User: How does this 69-residue minibinder sit on its target, a bacterial (2Fe-2S) ferredoxin domain-containing protein?

Target: MKPRIKICMGSSCFRRGNRKNLEFIETYLEEHGFVAEVELVGSRCEEQCRKGPNLEINGQMYHEVSQEILAGLLDQVVGRDSGE

Starting binder: SNHNWFANMNERVQREVIETFITWAEGEGLSFTDRTIDRFIRFLSRYFDLSRRDIRRIRRVLRRFVRRQ

Folding the sequences together gives this model.
Amino acid sequence: MKPRIKICMGSSCFRRGNRKNLEFIETYLEEHGFVAEVELVGSRCEEQCRKGPNLEINGQMYHEVSQEILAGLLDQVVGRDSGE
Amino acid sequence: SNHNWFANMNERVQREVIETFITWAEGEGLSFTDRTIDRFIRFLSRYFDLSRRDIRRIRRVLRRFVRRQ
Repeated sequence: MKPRIKICMGSSCFRRGNRKNLEFIETYLEEHGFVAEVELVGSRCEEQCRKGPNLEINGQMYHEVSQEILAGLLDQVVGRDSGE
Repeated sequence: SNHNWFANMNERVQREVIETFITWAEGEGLSFTDRTIDRFIRFLSRYFDLSRRDIRRIRRVLRRFVRRQ
């Protein structure tokens, strides 16, 4: 069962940080060899733009996604234990 | 799904497509030209499952915008 990441690509979310988040995700998946193992798709989240940048992972919505939070989320998506 | 967002190209959707194009193109340092439209559509195609009809409608909206600049 393949994990799915839906990233909001609306103009508001892109301005709030999802342009850089998208680059981070692509770099992370490529560097860890997970490009074929994770489905990365775009979305538009009109009603939640004020809480952006928004990201959905396997049906769970995340708001105000910073790169600091994003690294931890991606580690869990690919099944990596970050340890202590 | 992603396909549904482009299936009804009403005025609101058209406006958001234009705004997204502007935001993306400015972030890339690109001017508003037909070549930039084609690059934007290729960029979108990486993340959305766009039909040929979706692409034609997006291109038409953006070309109309660009020609009025």

Advisor: All structures and binding outcomes here are computed, not measured. Phe43 and Tyr47 on the binder's second helix, with Phe48 in the following loop, surround target Met9. Tyr47 also pairs its backbone with target Gly42. The first helix makes polar contacts with target Ser11, Arg15, Arg19 and Glu46, while Trp5 in the opening loop rests on target Arg44. This design is the initial baseline.

User: What happens with Asn4Ser and Arg12Ser? Asn4 has no lasting contact, and Arg12 forms a salt bridge with target Glu46.

Advisor: The pair is predicted to be neutral, so the baseline stays. Neither serine engages the target, and binder Asn2 loses its hydrogen bond to target Gly42. Both that bond and the bridge seem dispensable.

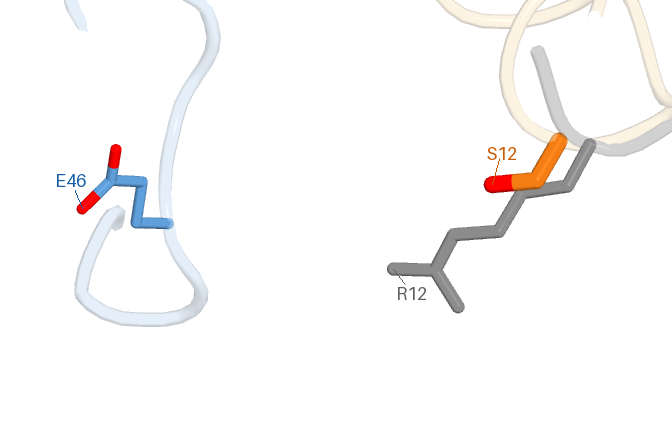
Arg12Ser near target Glu46, with the old side chain gray, the new one orange and target residues blue. Throughout, dashed lines are the polar contacts of just the one model drawn; only those that persist from model to model count as bonds in the text.

User: What about Glu16Lys, Thr23Ile and Arg46Ala? Glu16 hydrogen-bonds to the backbone of target Ser11 and touches target Arg44, Thr23 bonds to target Arg15, and Arg46 pairs with target Glu26.

Advisor: Predicted binding is far weaker, and the mutant cannot be placed reliably. Lysine may repel target Arg44 while alanine gives up a salt bridge, but their effects cannot be separated.

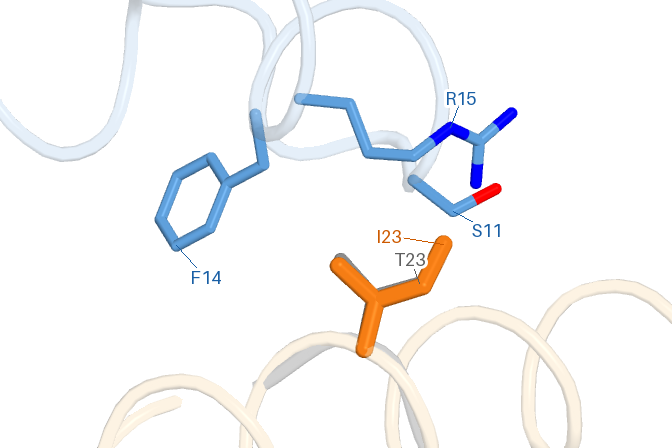
Thr23Ile overlaid on the baseline pose, with target Ser11, Phe14 and Arg15.

User: And Arg12Asn with Glu19Leu? Arg12 bridges to target Glu46, while Glu19, on the same helix, grazes target Ser11.

Advisor: Predicted affinity is essentially unchanged, and neither mutation is kept. The bridge goes, Leu19 still only brushes target Ser11, and the binder's Gly27 backbone bonds to target Arg19. Again, Arg12 looks unnecessary.

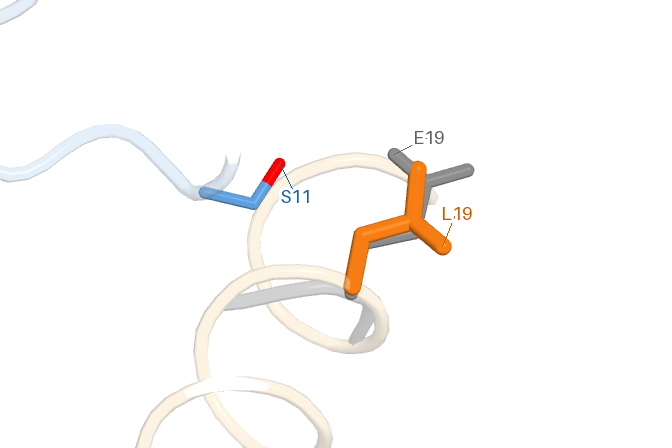
Glu19Leu beside target Ser11.

User: Suppose Glu19Leu joins Gly27Gln and Tyr47Arg? Glu19 and Gly27 skim target Ser11 and Arg19 respectively, and Tyr47 lies against target Met9, Leu22, Glu26, Leu40 and Val41.

Advisor: This is expected to reduce affinity, and the bound arrangement is uncertain. Charged arginine plausibly suits that largely hydrophobic patch poorly, although the other mutations may contribute.

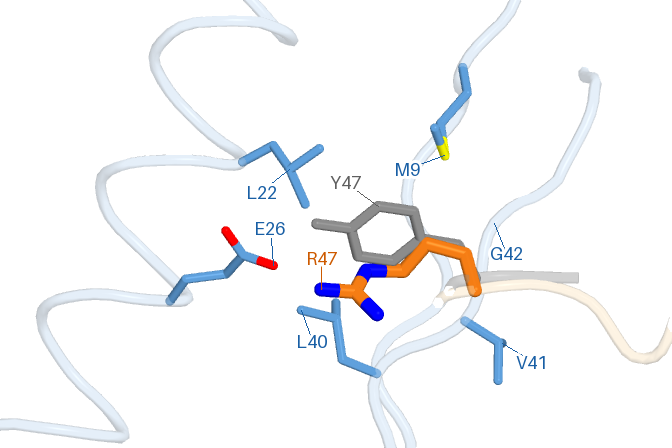
Tyr47Arg overlaid on the baseline pose, with target Met9, Leu22, Glu26 and Leu40.

User: How do Val13Ile and Thr20Ile fare? On the first helix, Val13 has no stable contact, and Thr20 lightly touches target Met9, Gly10 and Ser11.

Advisor: Predicted affinity increases, making this the baseline. Ile20 settles against target Gly10, Ser11 and Phe14, whereas Ile13 just reaches target Arg44. Hydrophobic packing at position 20 is the likelier explanation, though neither mutation is tested alone.

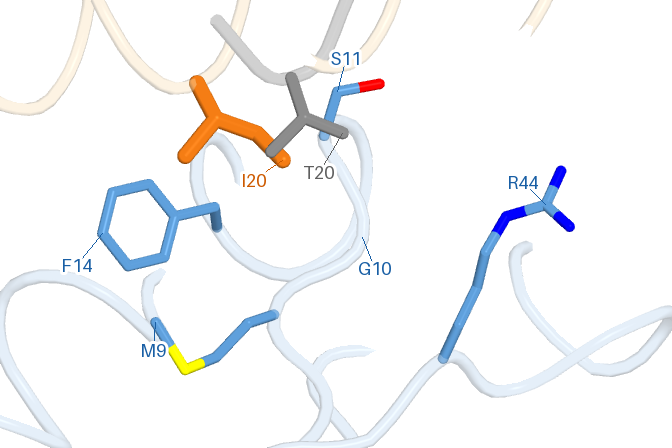
Thr20Ile among target Met9, Gly10, Ser11 and Phe14.

User: What of Glu16Arg, Glu19Ala and Arg46Lys? The existing residues now form salt bridges with target Arg44, Arg15 and Glu26, respectively.

Advisor: The mutant is far inferior by the score, with no dependable binding geometry. Removing both acids and putting a positive charge near target Arg44 probably spoils the charge match.

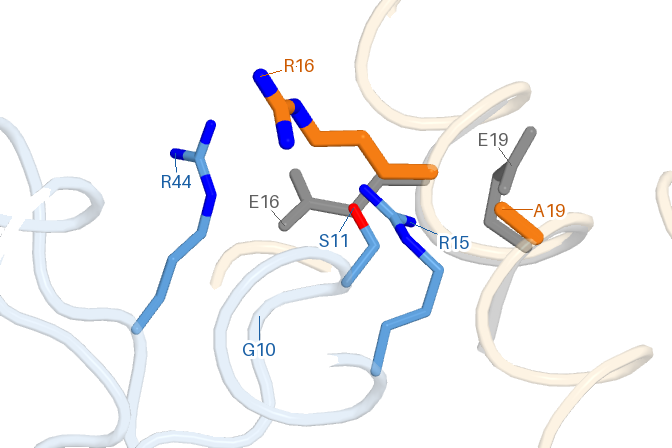
Glu16Arg and Glu19Ala overlaid on the baseline pose, with target Ser11, Arg15 and Arg44.

User: And Thr23Ile with Arg46Glu? Thr23 now leans on target Phe14, and Arg46 still pairs with target Glu26.

Advisor: Predicted binding is about the same, so the baseline holds. Ile23 contacts target Ser11, Phe14 and Arg15, while binder Glu46 faces the like charge of target Glu26. Either packing offsets repulsion or that bridge matters little.

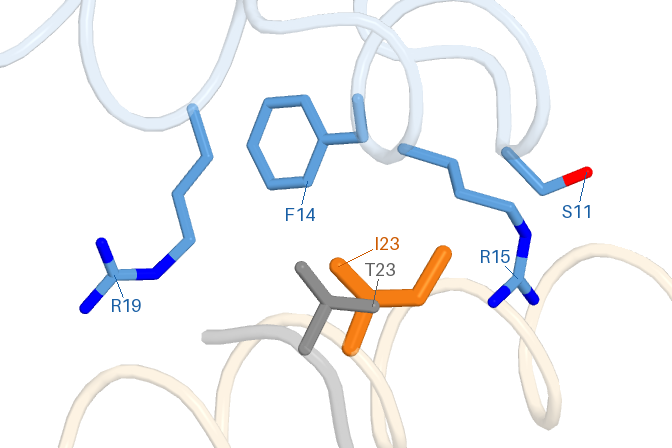
Thr23Ile with target Ser11, Phe14, Arg15 and Arg19.

User: What do Glu16Tyr and Phe43Met do? Glu16 holds target Ser11 and Arg44, and Phe43 nestles among target Met9, Phe14 and Leu22.

Advisor: Predicted affinity decreases sharply, and no trustworthy pose emerges. Tyrosine cannot form the salt bridge, and flexible methionine may fill the ring's space poorly. Glu16 is the recurring suspect, though it never changes alone.

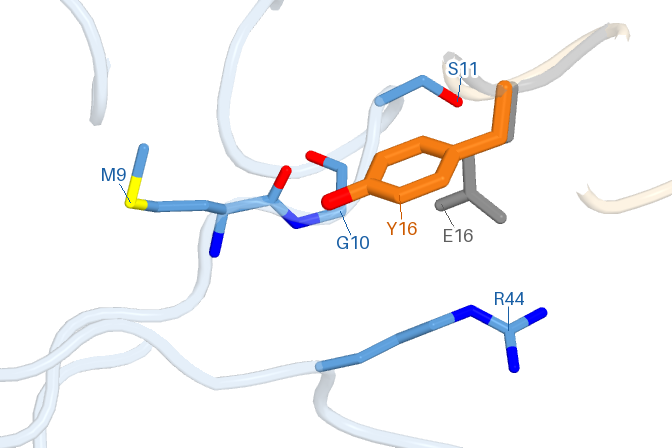
Glu16Tyr overlaid on the baseline pose, with target Ser11 and Arg44.

User: How about Ile13Tyr and Phe48Asp? Ile13 grazes target Arg44, while Phe48 covers target Met9, Gly42 and Ser43.

Advisor: The combination is predicted to be strongly deleterious. Tyr13 gains packing and a hydrogen bond with target Arg44, but Asp48 makes no sustained contact. Losing the ring against target Met9 probably outweighs the gain.

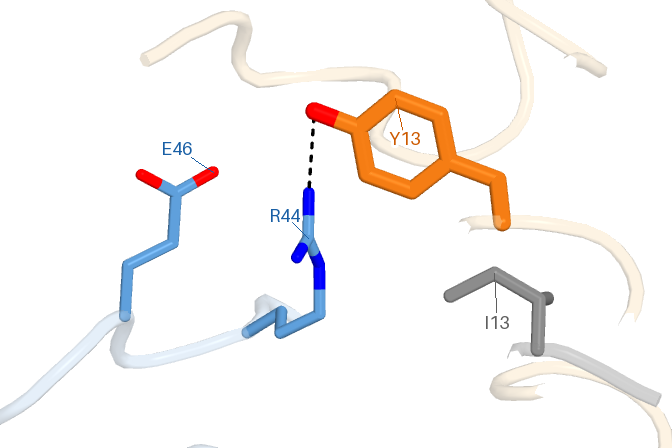
Ile13Tyr near target Arg44 and Glu46.

User: What about Asn4His and Arg12Ala? Asn4 has no regular partner, and Arg12 now only brushes target Arg44.

Advisor: These are expected to enhance affinity, and both enter the baseline. Neither new residue holds the target, though Trp5 gains contact with target Gly10. Alanine may favor the helix or ease repulsion, but serine and asparagine removed the same charge without benefit, so the cause is unclear.

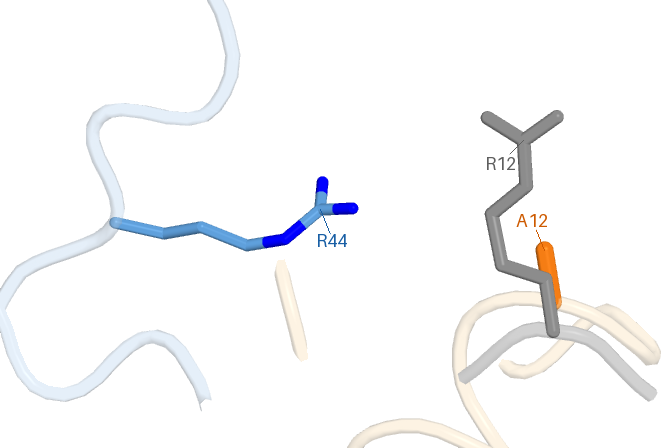
Arg12Ala beside target Arg44.

User: And Ile13Val, Trp24Lys and Gly27Ala, all on the first helix? Trp24 rests on target Phe14, while Ile13 and Gly27 skim target Arg44 and Arg19.

Advisor: Predicted binding is much weaker, and the binder's placement is unresolved. Lysine is probably a poor substitute for an aromatic ring beside target Phe14, though the other mutations may share responsibility.

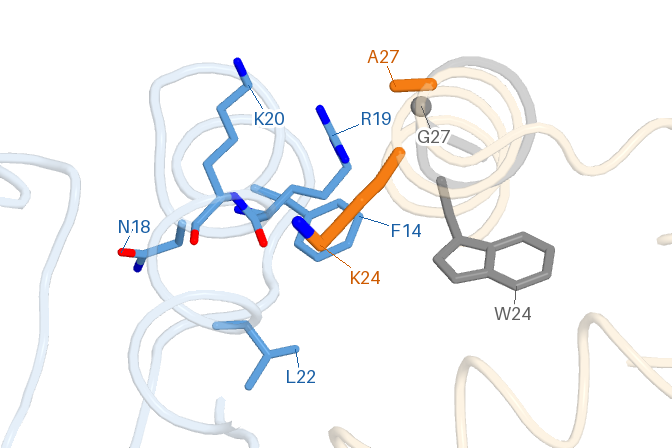
Trp24Lys and Gly27Ala overlaid on the baseline pose, with target Phe14, Arg19 and Leu22.

User: What follows from Trp5Tyr and Glu11Pro? Trp5 touches target Gly10 and Arg44, and Glu11 has no persistent contact.

Advisor: The mutant is inferior by the score. Tyr5 keeps only target Arg44, and Glu16 loses its salt bridge. Proline, lacking a backbone hydrogen-bond donor, may disturb the first helix, and the smaller ring may also cost packing.

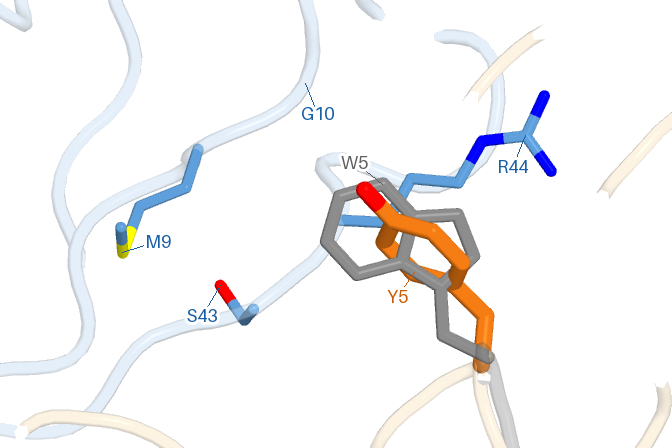
Trp5Tyr with target Gly10 and Arg44.

User: How do Ile13Val and Phe48Tyr compare? Ile13 just reaches target Arg44, and Phe48 lies on target Met9 and Gly42.

Advisor: They are expected to reduce affinity greatly. Tyr48 adds a hydrogen bond to the backbone of target Ser43, but Val13 loses contact and Glu16 loses its bridge. Accommodating the hydroxyl may shift the binder, or Ile13 may matter more than its light contact suggests.

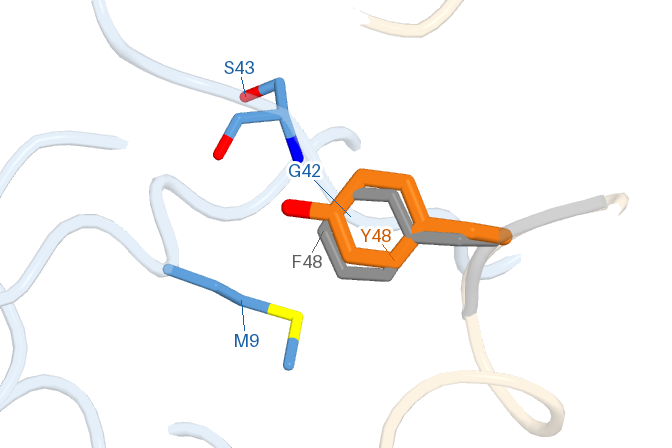
Phe48Tyr with target Met9, Gly42 and Ser43.

User: Suppose Trp5Tyr comes with Ser31Pro? Trp5 contacts target Gly10 and Arg44, while loop residue Ser31 has no steady partner.

Advisor: Predicted affinity decreases steeply. Tyr5 again misses target Gly10, and the first helix loses packing against target Ser11 and Phe14. Both Trp5Tyr mutants introduce a proline, so tyrosine's own share is uncertain.

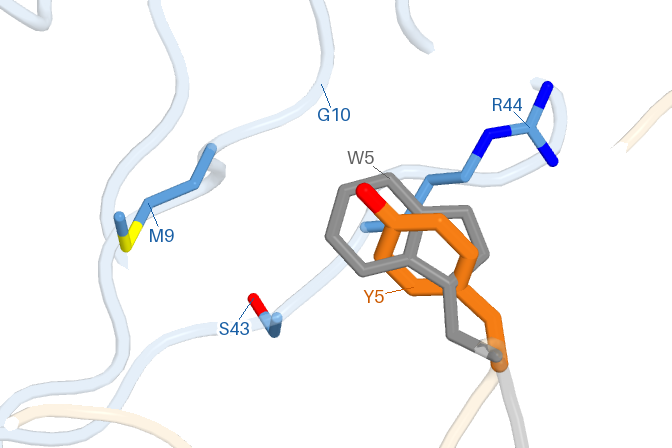
Trp5Tyr near target Met9, Gly10, Ser43 and Arg44.

User: What about Leu44Tyr and Tyr47Leu on the second helix? Leu44 grazes target Met9, and Tyr47 spans the hydrophobic patch and hydrogen-bonds to target Glu26.

Advisor: The swap is predicted to be neutral and is not kept. Leu47 retains target Met9, Leu22 and the backbone bond to target Gly42, while Tyr44 presses on target Met9. A smaller hydrophobic residue seems tolerable at 47, perhaps because Tyr44 compensates.

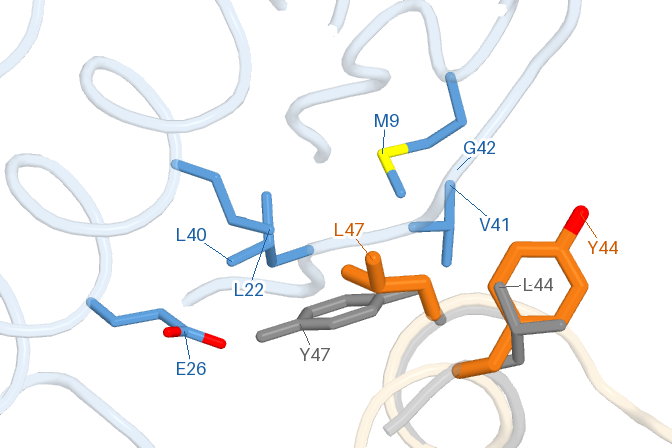
Tyr47Leu and Leu44Tyr with target Met9, Leu22, Glu26 and Gly42.

User: And the loop mutations Trp5Met, Phe32Tyr and Asp49Pro? Only Trp5 has lasting contacts, with target Gly10 and Arg44.

Advisor: Predicted binding is stronger, and this mutant becomes the baseline. Met5 lies against target Arg44, as Ile13 now does. Pro49 might stiffen the loop beside Phe48, but the contacts do not clearly explain the gain.

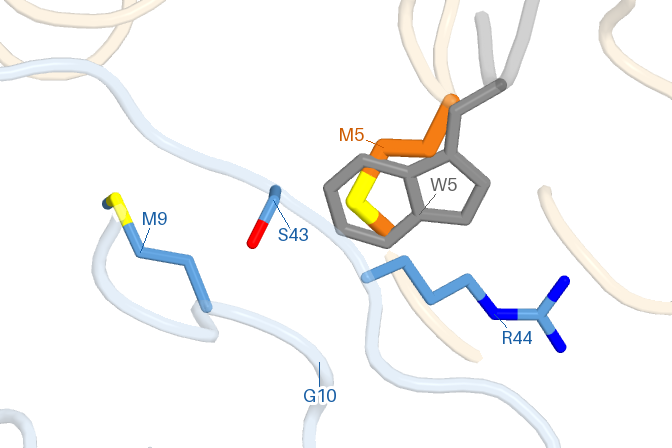
Trp5Met with target Gly10 and Arg44.

User: What happens with Met5Glu, Glu19Gln and Phe48Ser? Met5 touches target Arg44, Glu19 now hydrogen-bonds to target Ser11, and Phe48 covers target Met9 and Gly42.

Advisor: The set is predicted to be severely deleterious, leaving no reliable pose. Small, polar serine probably cannot replace the ring's packing, although the other mutations could also hurt.

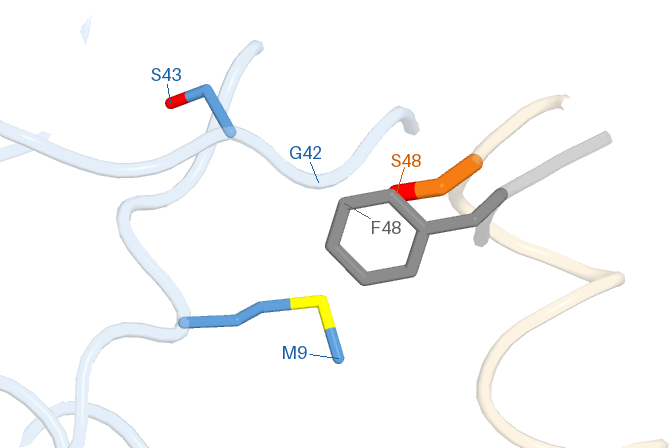
Phe48Ser overlaid on the baseline pose, with target Met9, Gly42 and Ser43.

User: Which design is best overall, and what does this target want?

Advisor: The best carries Asn4His, Trp5Met, Arg12Ala, Val13Ile, Thr20Ile, Phe32Tyr and Asp49Pro. Its predicted binding is far stronger than the starting design's, and its interface is confidently modelled.

Final binder: SNHHMFANMNEAIQREVIEIFITWAEGEGLSYTDRTIDRFIRFLSRYFPLSRRDIRRIRRVLRRFVRRQ

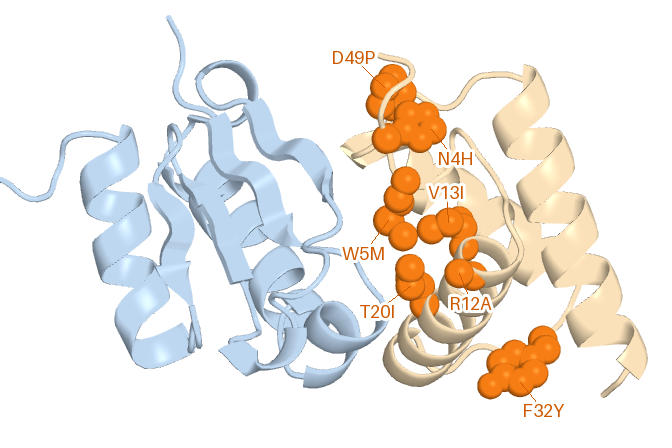
The final complex, with the target pale blue, the binder pale orange and side chains that differ from the start as orange spheres.

The predictions favor hydrophobic cover over target Met9, Phe14 and Leu22, supplied by binder Ile20, Trp24, Phe43, Tyr47 and Phe48. Leucine can serve at 47 alongside Tyr44, preserving the backbone bond to target Gly42. Beside this core, they favor Glu16 linking target Ser11 and Arg44, with Met5 and Ile13 against that arginine. The salt bridges from binder positions 12 and 46 appear optional.

Because the mutations come in groups, individual effects remain inferences. Still, the predictions argue against replacing Glu16, putting charges at 24, 47 or 48, changing Phe48 even to tyrosine, or combining Tyr5 with proline at 11 or 31.